Engineer: The target is a carrier domain-containing protein from Methanosarcinaceae: MEQVRDNILDYLKENSFMEREAVLGDNDSLTQNGIMDSIGLLELIDYICETYSIEIPEEMLTPENFDSLEGITTLINRLAK

The starting design is an 80-residue minibinder: SEEVREELIEILEEWERKLEASSGDNRPKREAVKRLRKAVEGGASGSELEALSEEVKGAQDFSWEDIVLHVMIMQRLRRL

Predicted complex (target, then binder):
């Protein structure tokens, strides 16, 4: 649970989407805070699918699921075993 | 496999239809999607298809609908 959140946060920092010292709340919008644009979100989704060996059902590919650490973490925990 | 390639063609045709119906100038994105579809129809390798998929990402800005369709394509490309 916290491992997934930390992995995503590390991804954002390693790929220069945010500064290493920046703080991001679990429910903070990635797009409204200027962390991600549309291509960045696509690349994050690809990273998640590969890293956790999951396929995301089309109906779960929604902005609400991918615009915060909380949404992303919840989705991954639900789909991964 | 041939089933995966047929699924890719269906997704890419849907994407082209949506782009053609959309208002605004999206010609670079439409052409990149079309090149990818033609390559799938022509039997291109998975690595060539991945390269063409990257060209789609670089062509123009993505709407959320573009993200969904591209993710669906990438999930199939992993199966090739």
């Amino acid at each position: 649970m916290e491992q997934v959140r930390d992995n995503i946060l590390d991804y954002l920092k390693e790929n220069s989407f945010m500064e290493r010292e920046a703080v991001l709340g679990d429910n903070d919008s990635l797009t409204q805070n200027g962390i991600m644009d549309s291509i960045g979100l696509l690349e994050l989704i690809d990273y998640i699918c590969e890293t956790y060996s999951i396929e995301i059902p089309e109906e779960m590919l929604t902005p609400e699921n991918f615009d915060s650490l909380e949404g992303i973490t919840t989705l991954i925990n639900r789909l991964a075993k | 496999s041939e089933e995966v390639r047929e699924e890719l063609i269906e997704i890419l045709e849907e994407w082209e239809r949506k782009l053609e119906a959309s208002s605004g100038d999206n010609r670079p994105k439409r052409e990149a999607v079309k090149r990818l579809r033609k390559a799938v129809e022509g039997g291109a390798s998975g690595s060539e298809l991945e390269a063409l998929s990257e060209e789609v990402k670089g062509a123009q800005d993505f709407s959320w609908e573009d993200i969904v369709l591209h993710v669906m394509i990438m999930q199939r490309l992993r199966r090739l």

Where do they meet?

Analyst: The binder's fourth helix and the loop before it cover a nonpolar patch that includes target Leu42, Ile45, Leu61, Pro63 and Phe66. Around it lie the acidic target residues Glu43, Asp46, Glu50, Glu55 and Glu58. All structures and effects described here are computed predictions and may not reflect real binding.

Engineer: The first step is Met74 to Arg in binder helix 4, where the methionine grazes target Asp46. If that were the only difference, would binding remain the same?

Analyst: Yes, it is predicted to stay about the same. Despite its opposite charge, the arginine also only brushes Asp46. The starting design stays.

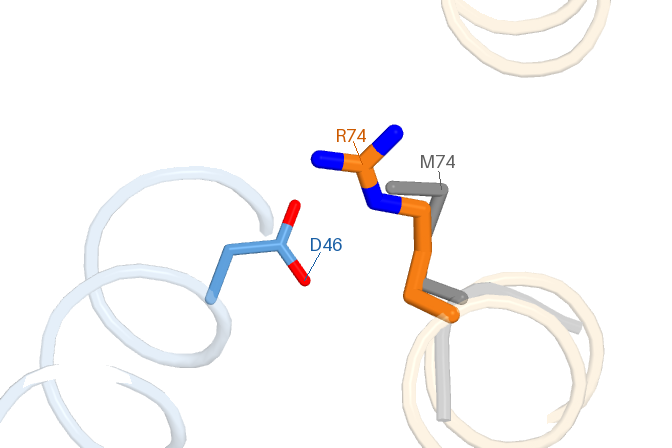
Met74 to Arg near target Asp46, with the old side chain gray, the new one orange and target residues blue. Here and below, any dashes link polar atoms that lie close in one sampled model; the description keeps to bonds found in a majority of the models.

Engineer: Binder Lys57, in helix 3, rests on target Leu42 and forms a salt bridge with Glu43. Does Lys57 to Phe make the binder stickier?

Analyst: No, less sticky in the prediction, so the lysine stays. The ring finds no lasting contact, and losing the charge pair probably contributes.

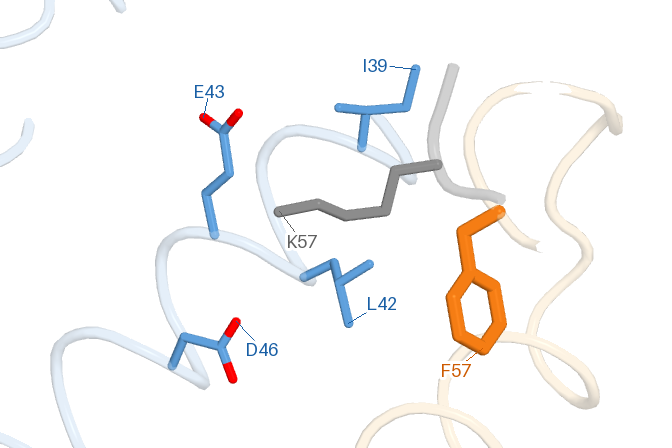
Lys57 to Phe, with target Ile39, Leu42, Glu43 and Asp46.

Engineer: Phe62, in the binder's loop, touches target Ile39 and Leu42 and has a backbone hydrogen bond to Ser38. Would a Phe62 to His variant beat the best design so far?

Analyst: Probably not; they are predicted to be about even, so it is dropped. Histidine keeps the Ser38 bond and the Leu42 contact, which may suffice, although it leaves Ile39 and binder Lys57 now touches target Glu43 without a salt bridge.

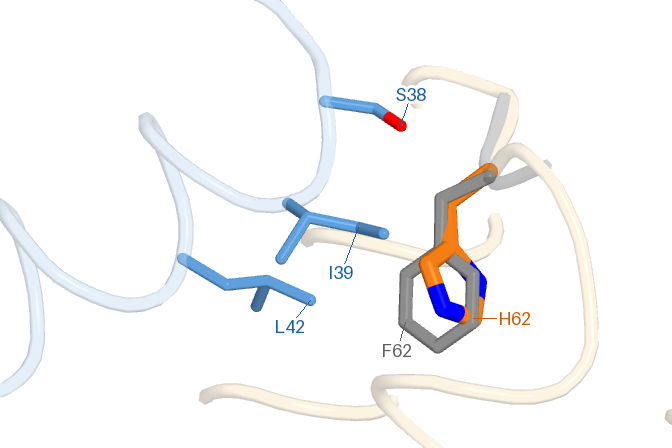
Phe62 to His, with target Ser38, Ile39 and Leu42.

Engineer: Glu14, in binder helix 1, has no stable contact with the target. How would you classify the effect of Glu14 to Arg?

Analyst: Predicted binding is increased. Arg14 forms a salt bridge with target Glu58, and reversing a negative charge plausibly suits this acidic surface. The substitution is carried forward.

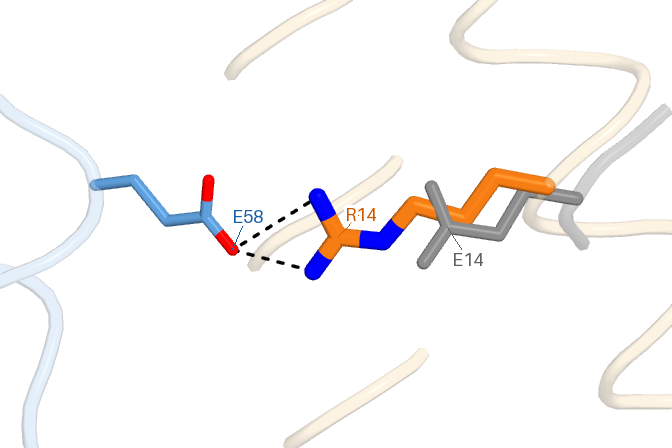
Glu14 to Arg, with target Glu58.

Engineer: Binder Val71, in helix 4, sits against target Ile45 and Leu61. Is Val71 to Thr likely to make the binder stickier?

Analyst: No, binding is expected to be roughly unchanged, and valine stays. Threonine keeps both contacts, probably because it has a similar branched shape. Binder Arg78 loses its salt bridge to target Asp46 at no evident cost.

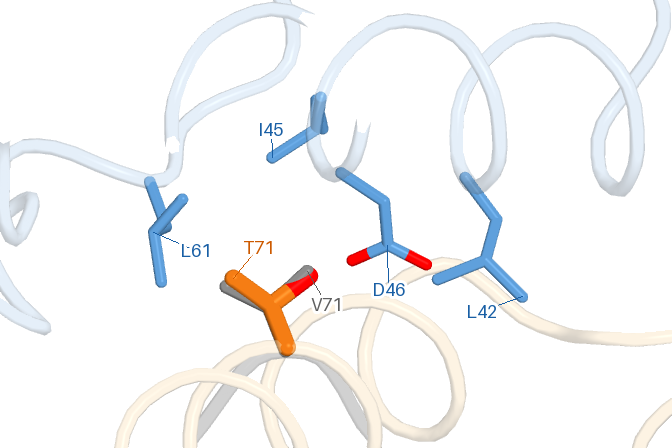
Val71 to Thr, with target Leu42, Ile45, Asp46 and Leu61.

Engineer: In binder helix 4, Trp64 covers target Leu61, Thr62, Pro63 and Phe66, Val68 touches Leu61, His70 touches Leu42, and Gln75 touches Glu55. Trp64 and Gln75 also hydrogen bond to the target backbone, at Leu61 and Ile56 respectively. What do Trp64 to Met, Val68 to Phe, His70 to Met and Gln75 to Val do together?

Analyst: They greatly impair predicted binding and are discarded. Met64 reaches only target Leu41 and Pro63, Val75 hardly meets Glu55, and Met70 stays on Leu42. Phe68 spreads across target Ile45, Leu61, Thr62 and Pro63, but that apparently cannot make up for losing the tryptophan ring and both backbone bonds. No single substitution can be blamed.

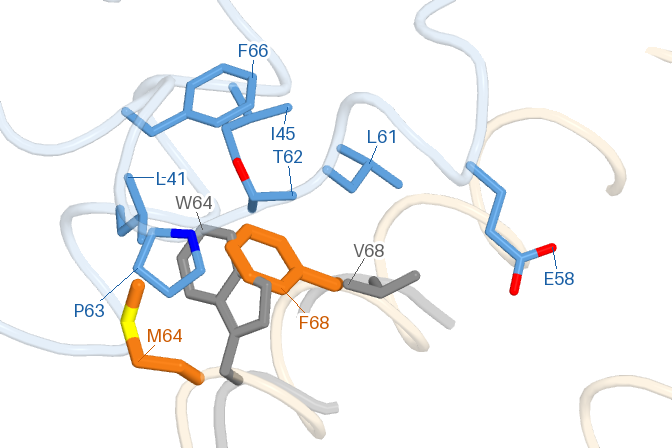
Trp64 to Met and Val68 to Phe, with target residues including Leu41, Ile45, Leu61 and Pro63.

Engineer: Binder Glu6, in helix 1, has no steady partner, while Arg78, in helix 4, holds target Asp46 by a salt bridge and a bond to its backbone. With only Glu6 to Arg and Arg78 to Lys, would binding remain the same?

Analyst: Yes, about the same in the model, so neither is adopted. Lys78 loses the backbone bond but keeps the salt bridge. Arg6 finds no partner, which suggests that added positive charge needs suitable placement.

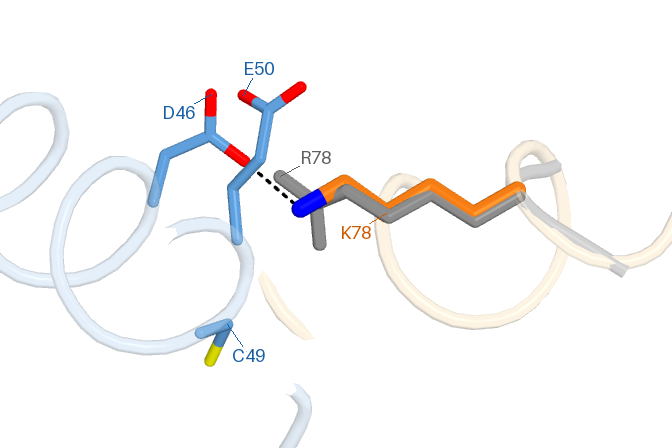
Arg78 to Lys, with target Asp46, Cys49 and Glu50.

Engineer: Binder Glu2 in helix 1 and Asp61 in the loop make no lasting target contact; Met74 grazes target Asp46 and Arg78 pairs with it. Do Glu2 to Pro, Asp61 to Pro, Met74 to Arg and Arg78 to Lys make the binder stickier?

Analyst: Yes, stickier by prediction, and all four are kept. Arg74 takes over the Asp46 salt bridge, while Lys78 only skims target Asp46 and Glu50. Binder Gln60 replaces Phe62 in contacting target Ser38 and Ile39, and Trp64 gains target Leu41.

Neither proline contacts the target, but both remove negative charge, and Pro61 may stiffen the loop. The substitutions at 74 and 78 brought no gain in separate steps, so the benefit may come from the prolines or the combination.

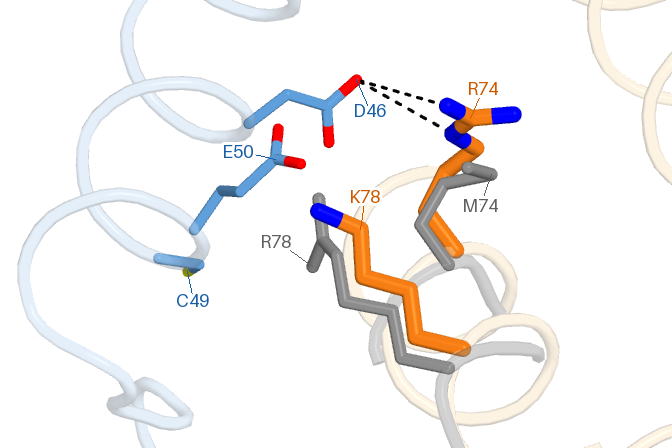
Arg78 to Lys and Met74 to Arg, with target Asp46, Cys49 and Glu50.

Engineer: Binder Gln60 now bonds to target Ser38, Val71 touches Ile45 and Leu61, Lys78 skims Asp46 and Glu50, and Arg79, in helix 4, pairs with Glu55. Would a variant with Gln60 to Met, Val71 to Ile, Lys78 to Leu and Arg79 to Gln beat the best design so far?

Analyst: Probably not; it is predicted to fall far short and is set aside. Ile71 adds target Leu42 and Asp46, but Met60 loses the Ser38 bond, Leu78 has no partner, and Gln79 holds Glu55 by just a hydrogen bond. Binder Glu54 also comes close to the like-charged target Asp46. Poorer charge matching is a plausible cause, though the substitutions are not separated.

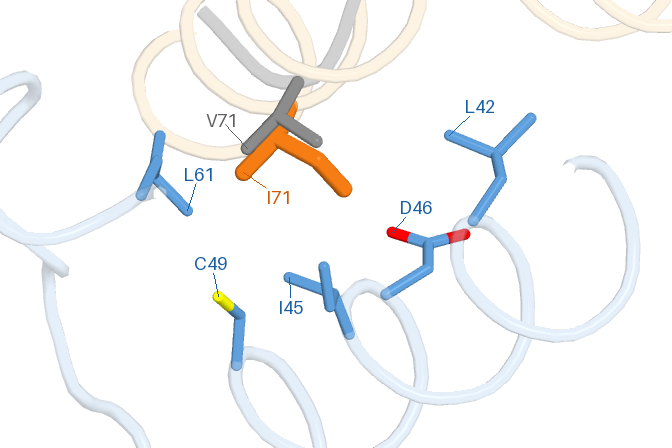
Val71 to Ile, with target Leu42, Ile45, Asp46, Cys49 and Leu61.

Engineer: Binder Trp64 spans target Leu41, Leu61, Thr62, Pro63 and Phe66, and Arg79 pairs with target Glu55. How would you classify Trp64 to Arg with Arg79 to Lys?

Analyst: Computed binding is decreased, so neither is kept. Lys79 preserves its salt bridge. Arg64 touches target Pro63, bonds to Thr31 and pairs with Asp67, but these polar links probably cannot replace the ring's broad packing and its bond to the Leu61 backbone.

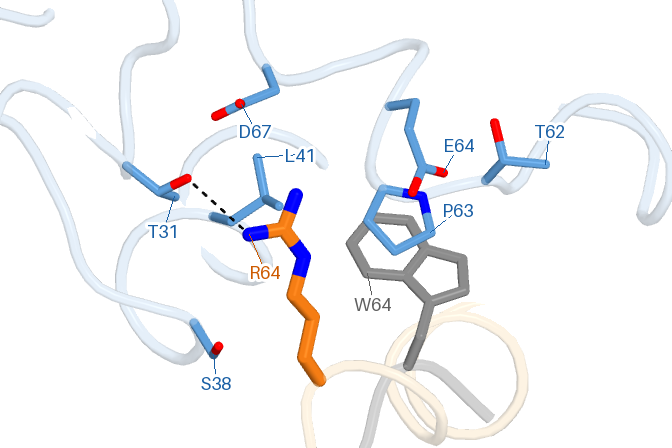
Trp64 to Arg, with target residues including Thr31, Leu41, Pro63 and Asp67.

Engineer: Binder His70 lies on target Leu42, and Val71 on Ile45 and Leu61. Are His70 to Met and Val71 to Leu likely to make it stickier?

Analyst: No, predicted binding hardly moves, and both are dropped. Met70 keeps Leu42, while Leu71 adds target Leu42 and Asp46. Nearby gains and losses may cancel: binder Phe62 regains target Ser38 and Ile39 but leaves Leu42, and binder Gln60 loses its hydrogen bond.

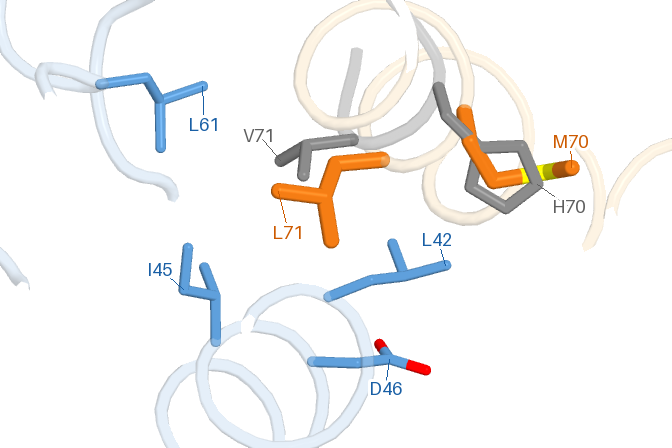
Val71 to Leu and His70 to Met, with target Leu42, Ile45, Asp46 and Leu61.

Engineer: Binder Ser53, in helix 3, has no stable target contact, and Met72, in helix 4, leans on target Glu58. What do Ser53 to Leu and Met72 to Leu do?

Analyst: They enhance modelled binding and are carried forward. Leu72 still leans on Glu58, and Leu53 stays off the target. Binder Arg74 and Lys78 both gain salt bridges to target Glu50, and the bond to target Ser38 passes from Gln60 to Phe62. The leucines may steady the helices, but their own contacts do not explain the gain.

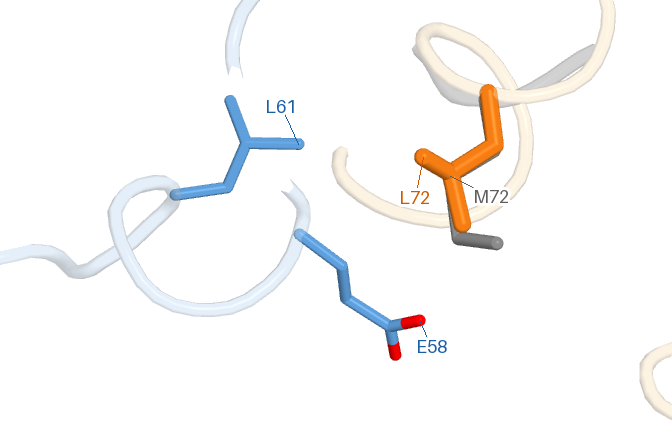
Met72 to Leu, with target Glu58 and Leu61.

Engineer: Binder Trp64 still bonds to the backbone of target Leu61 and covers it along with Thr62, Pro63 and Phe66. If Trp64 to Ile were the only difference, would binding remain the same?

Analyst: No, it is predicted to decrease, so tryptophan stays. Isoleucine reaches only Pro63, and its side chain cannot donate a hydrogen bond. This lone substitution supports the inference that methionine and arginine also lacked the necessary ring.

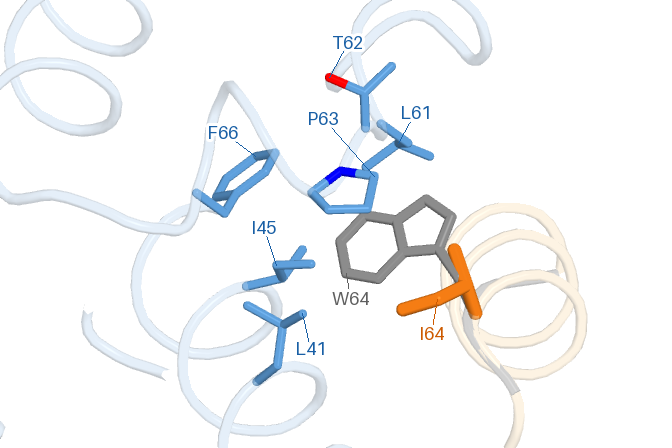
Trp64 to Ile, with target residues including Leu61, Thr62, Pro63 and Phe66.

Engineer: Gln60, in the binder's loop, now touches only target Ile39. Does Gln60 to Gly make the binder stickier?

Analyst: No, about equally sticky in the prediction, and glutamine stays. Glycine gives up the Ile39 contact, which therefore seems to contribute little.

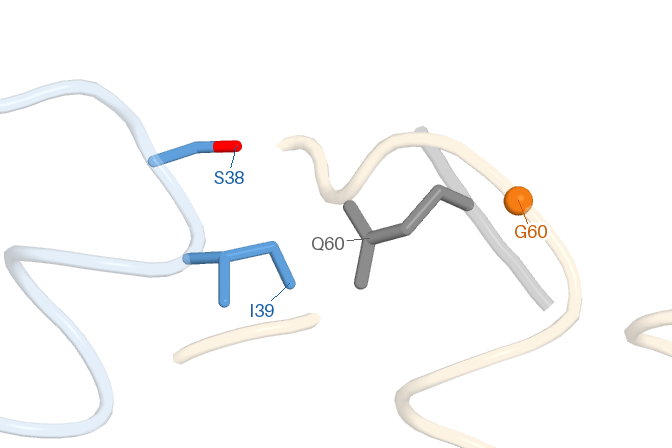
Gln60 to Gly, with target Ser38 and Ile39.

Engineer: Binder Arg14 pairs with target Glu58, and Lys78 with target Glu50. Would a variant with Arg14 to Leu and Lys78 to Ile beat the best design so far?

Analyst: Probably not; it is expected to fall short and is discarded. Neither new side chain holds on to the target. Losing both salt bridges is the likely reason, consistent with the earlier gain from Arg14, though their shares are unknown.

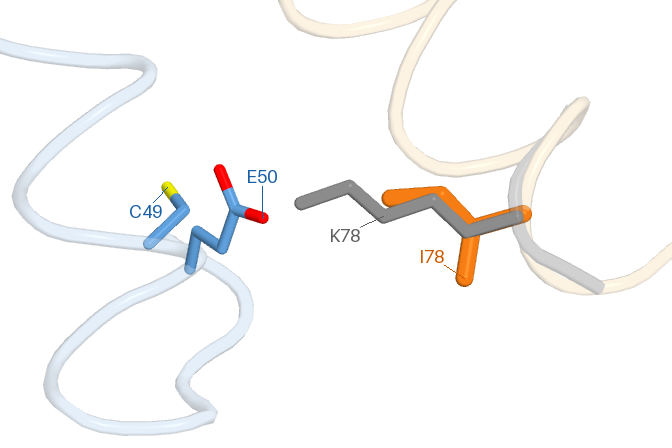
Lys78 to Ile, with target Cys49 and Glu50.

Engineer: Binder Leu72 touches target Glu58, and Arg74 bridges target Asp46 and Glu50. How would you classify Leu72 to Ala with Arg74 to Lys?

Analyst: Predicted binding is sharply decreased, so neither is kept. Ala72 no longer reaches Glu58, Lys74 pairs only with Asp46, and binder Lys78 loses its packing against Glu50. Arginine's broad charged group may serve two acids better, and alanine may leave a gap; either could be responsible.

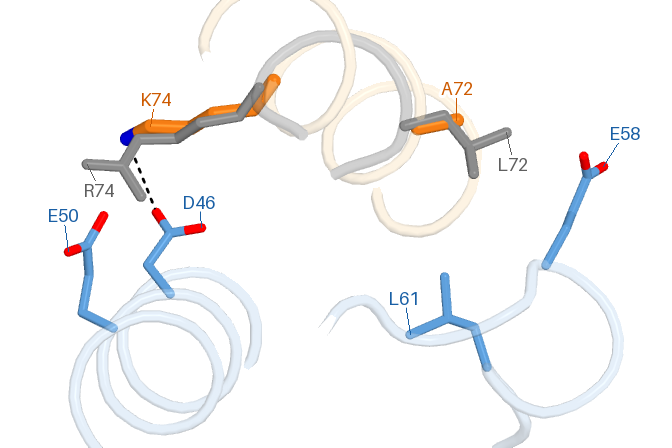
Arg74 to Lys and Leu72 to Ala, with target Asp46, Glu50, Glu58 and Leu61.

Engineer: Which design is best overall?

Analyst: The one combining Glu2 to Pro, Glu14 to Arg, Ser53 to Leu, Asp61 to Pro, Met72 to Leu, Met74 to Arg and Arg78 to Lys. It is predicted to bind far better than the start, with a confidently modelled interface. Its sequence is: SPEVREELIEILERWERKLEASSGDNRPKREAVKRLRKAVEGGASGSELEALLEEVKGAQPFSWEDIVLHVLIRQRLKRL

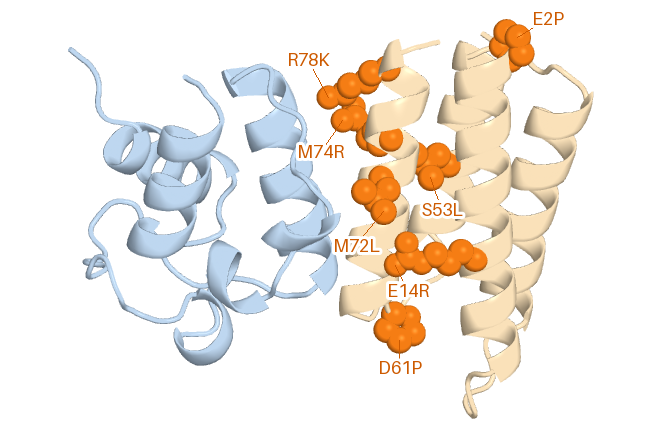
The final complex, with the target pale blue, the binder pale orange and side chains that differ from the start as orange spheres.

Engineer: What does this target want from a binder?

Analyst: The predictions favor a nonpolar center ringed by positive charge. At the center, binder Trp64 supplies a large ring and a bond to the target backbone, while Ile67, Val68 and Val71 cover target Leu42, Ile45 and Leu61. Binder Leu72 rests on target Glu58, and Gln75 bonds to the backbone of target Ile56.

Around the rim, they favor binder Arg14 facing target Glu58, Lys57 facing Glu43, Arg74 facing Asp46 and Glu50, Lys78 facing Glu50, and Arg79 facing Glu55. Binder positions 60, 62, 70 and 71 tolerate some variation. The predictions argue against replacing Trp64, trading rim charges for nonpolar side chains, or shortening positions 72 and 74 together.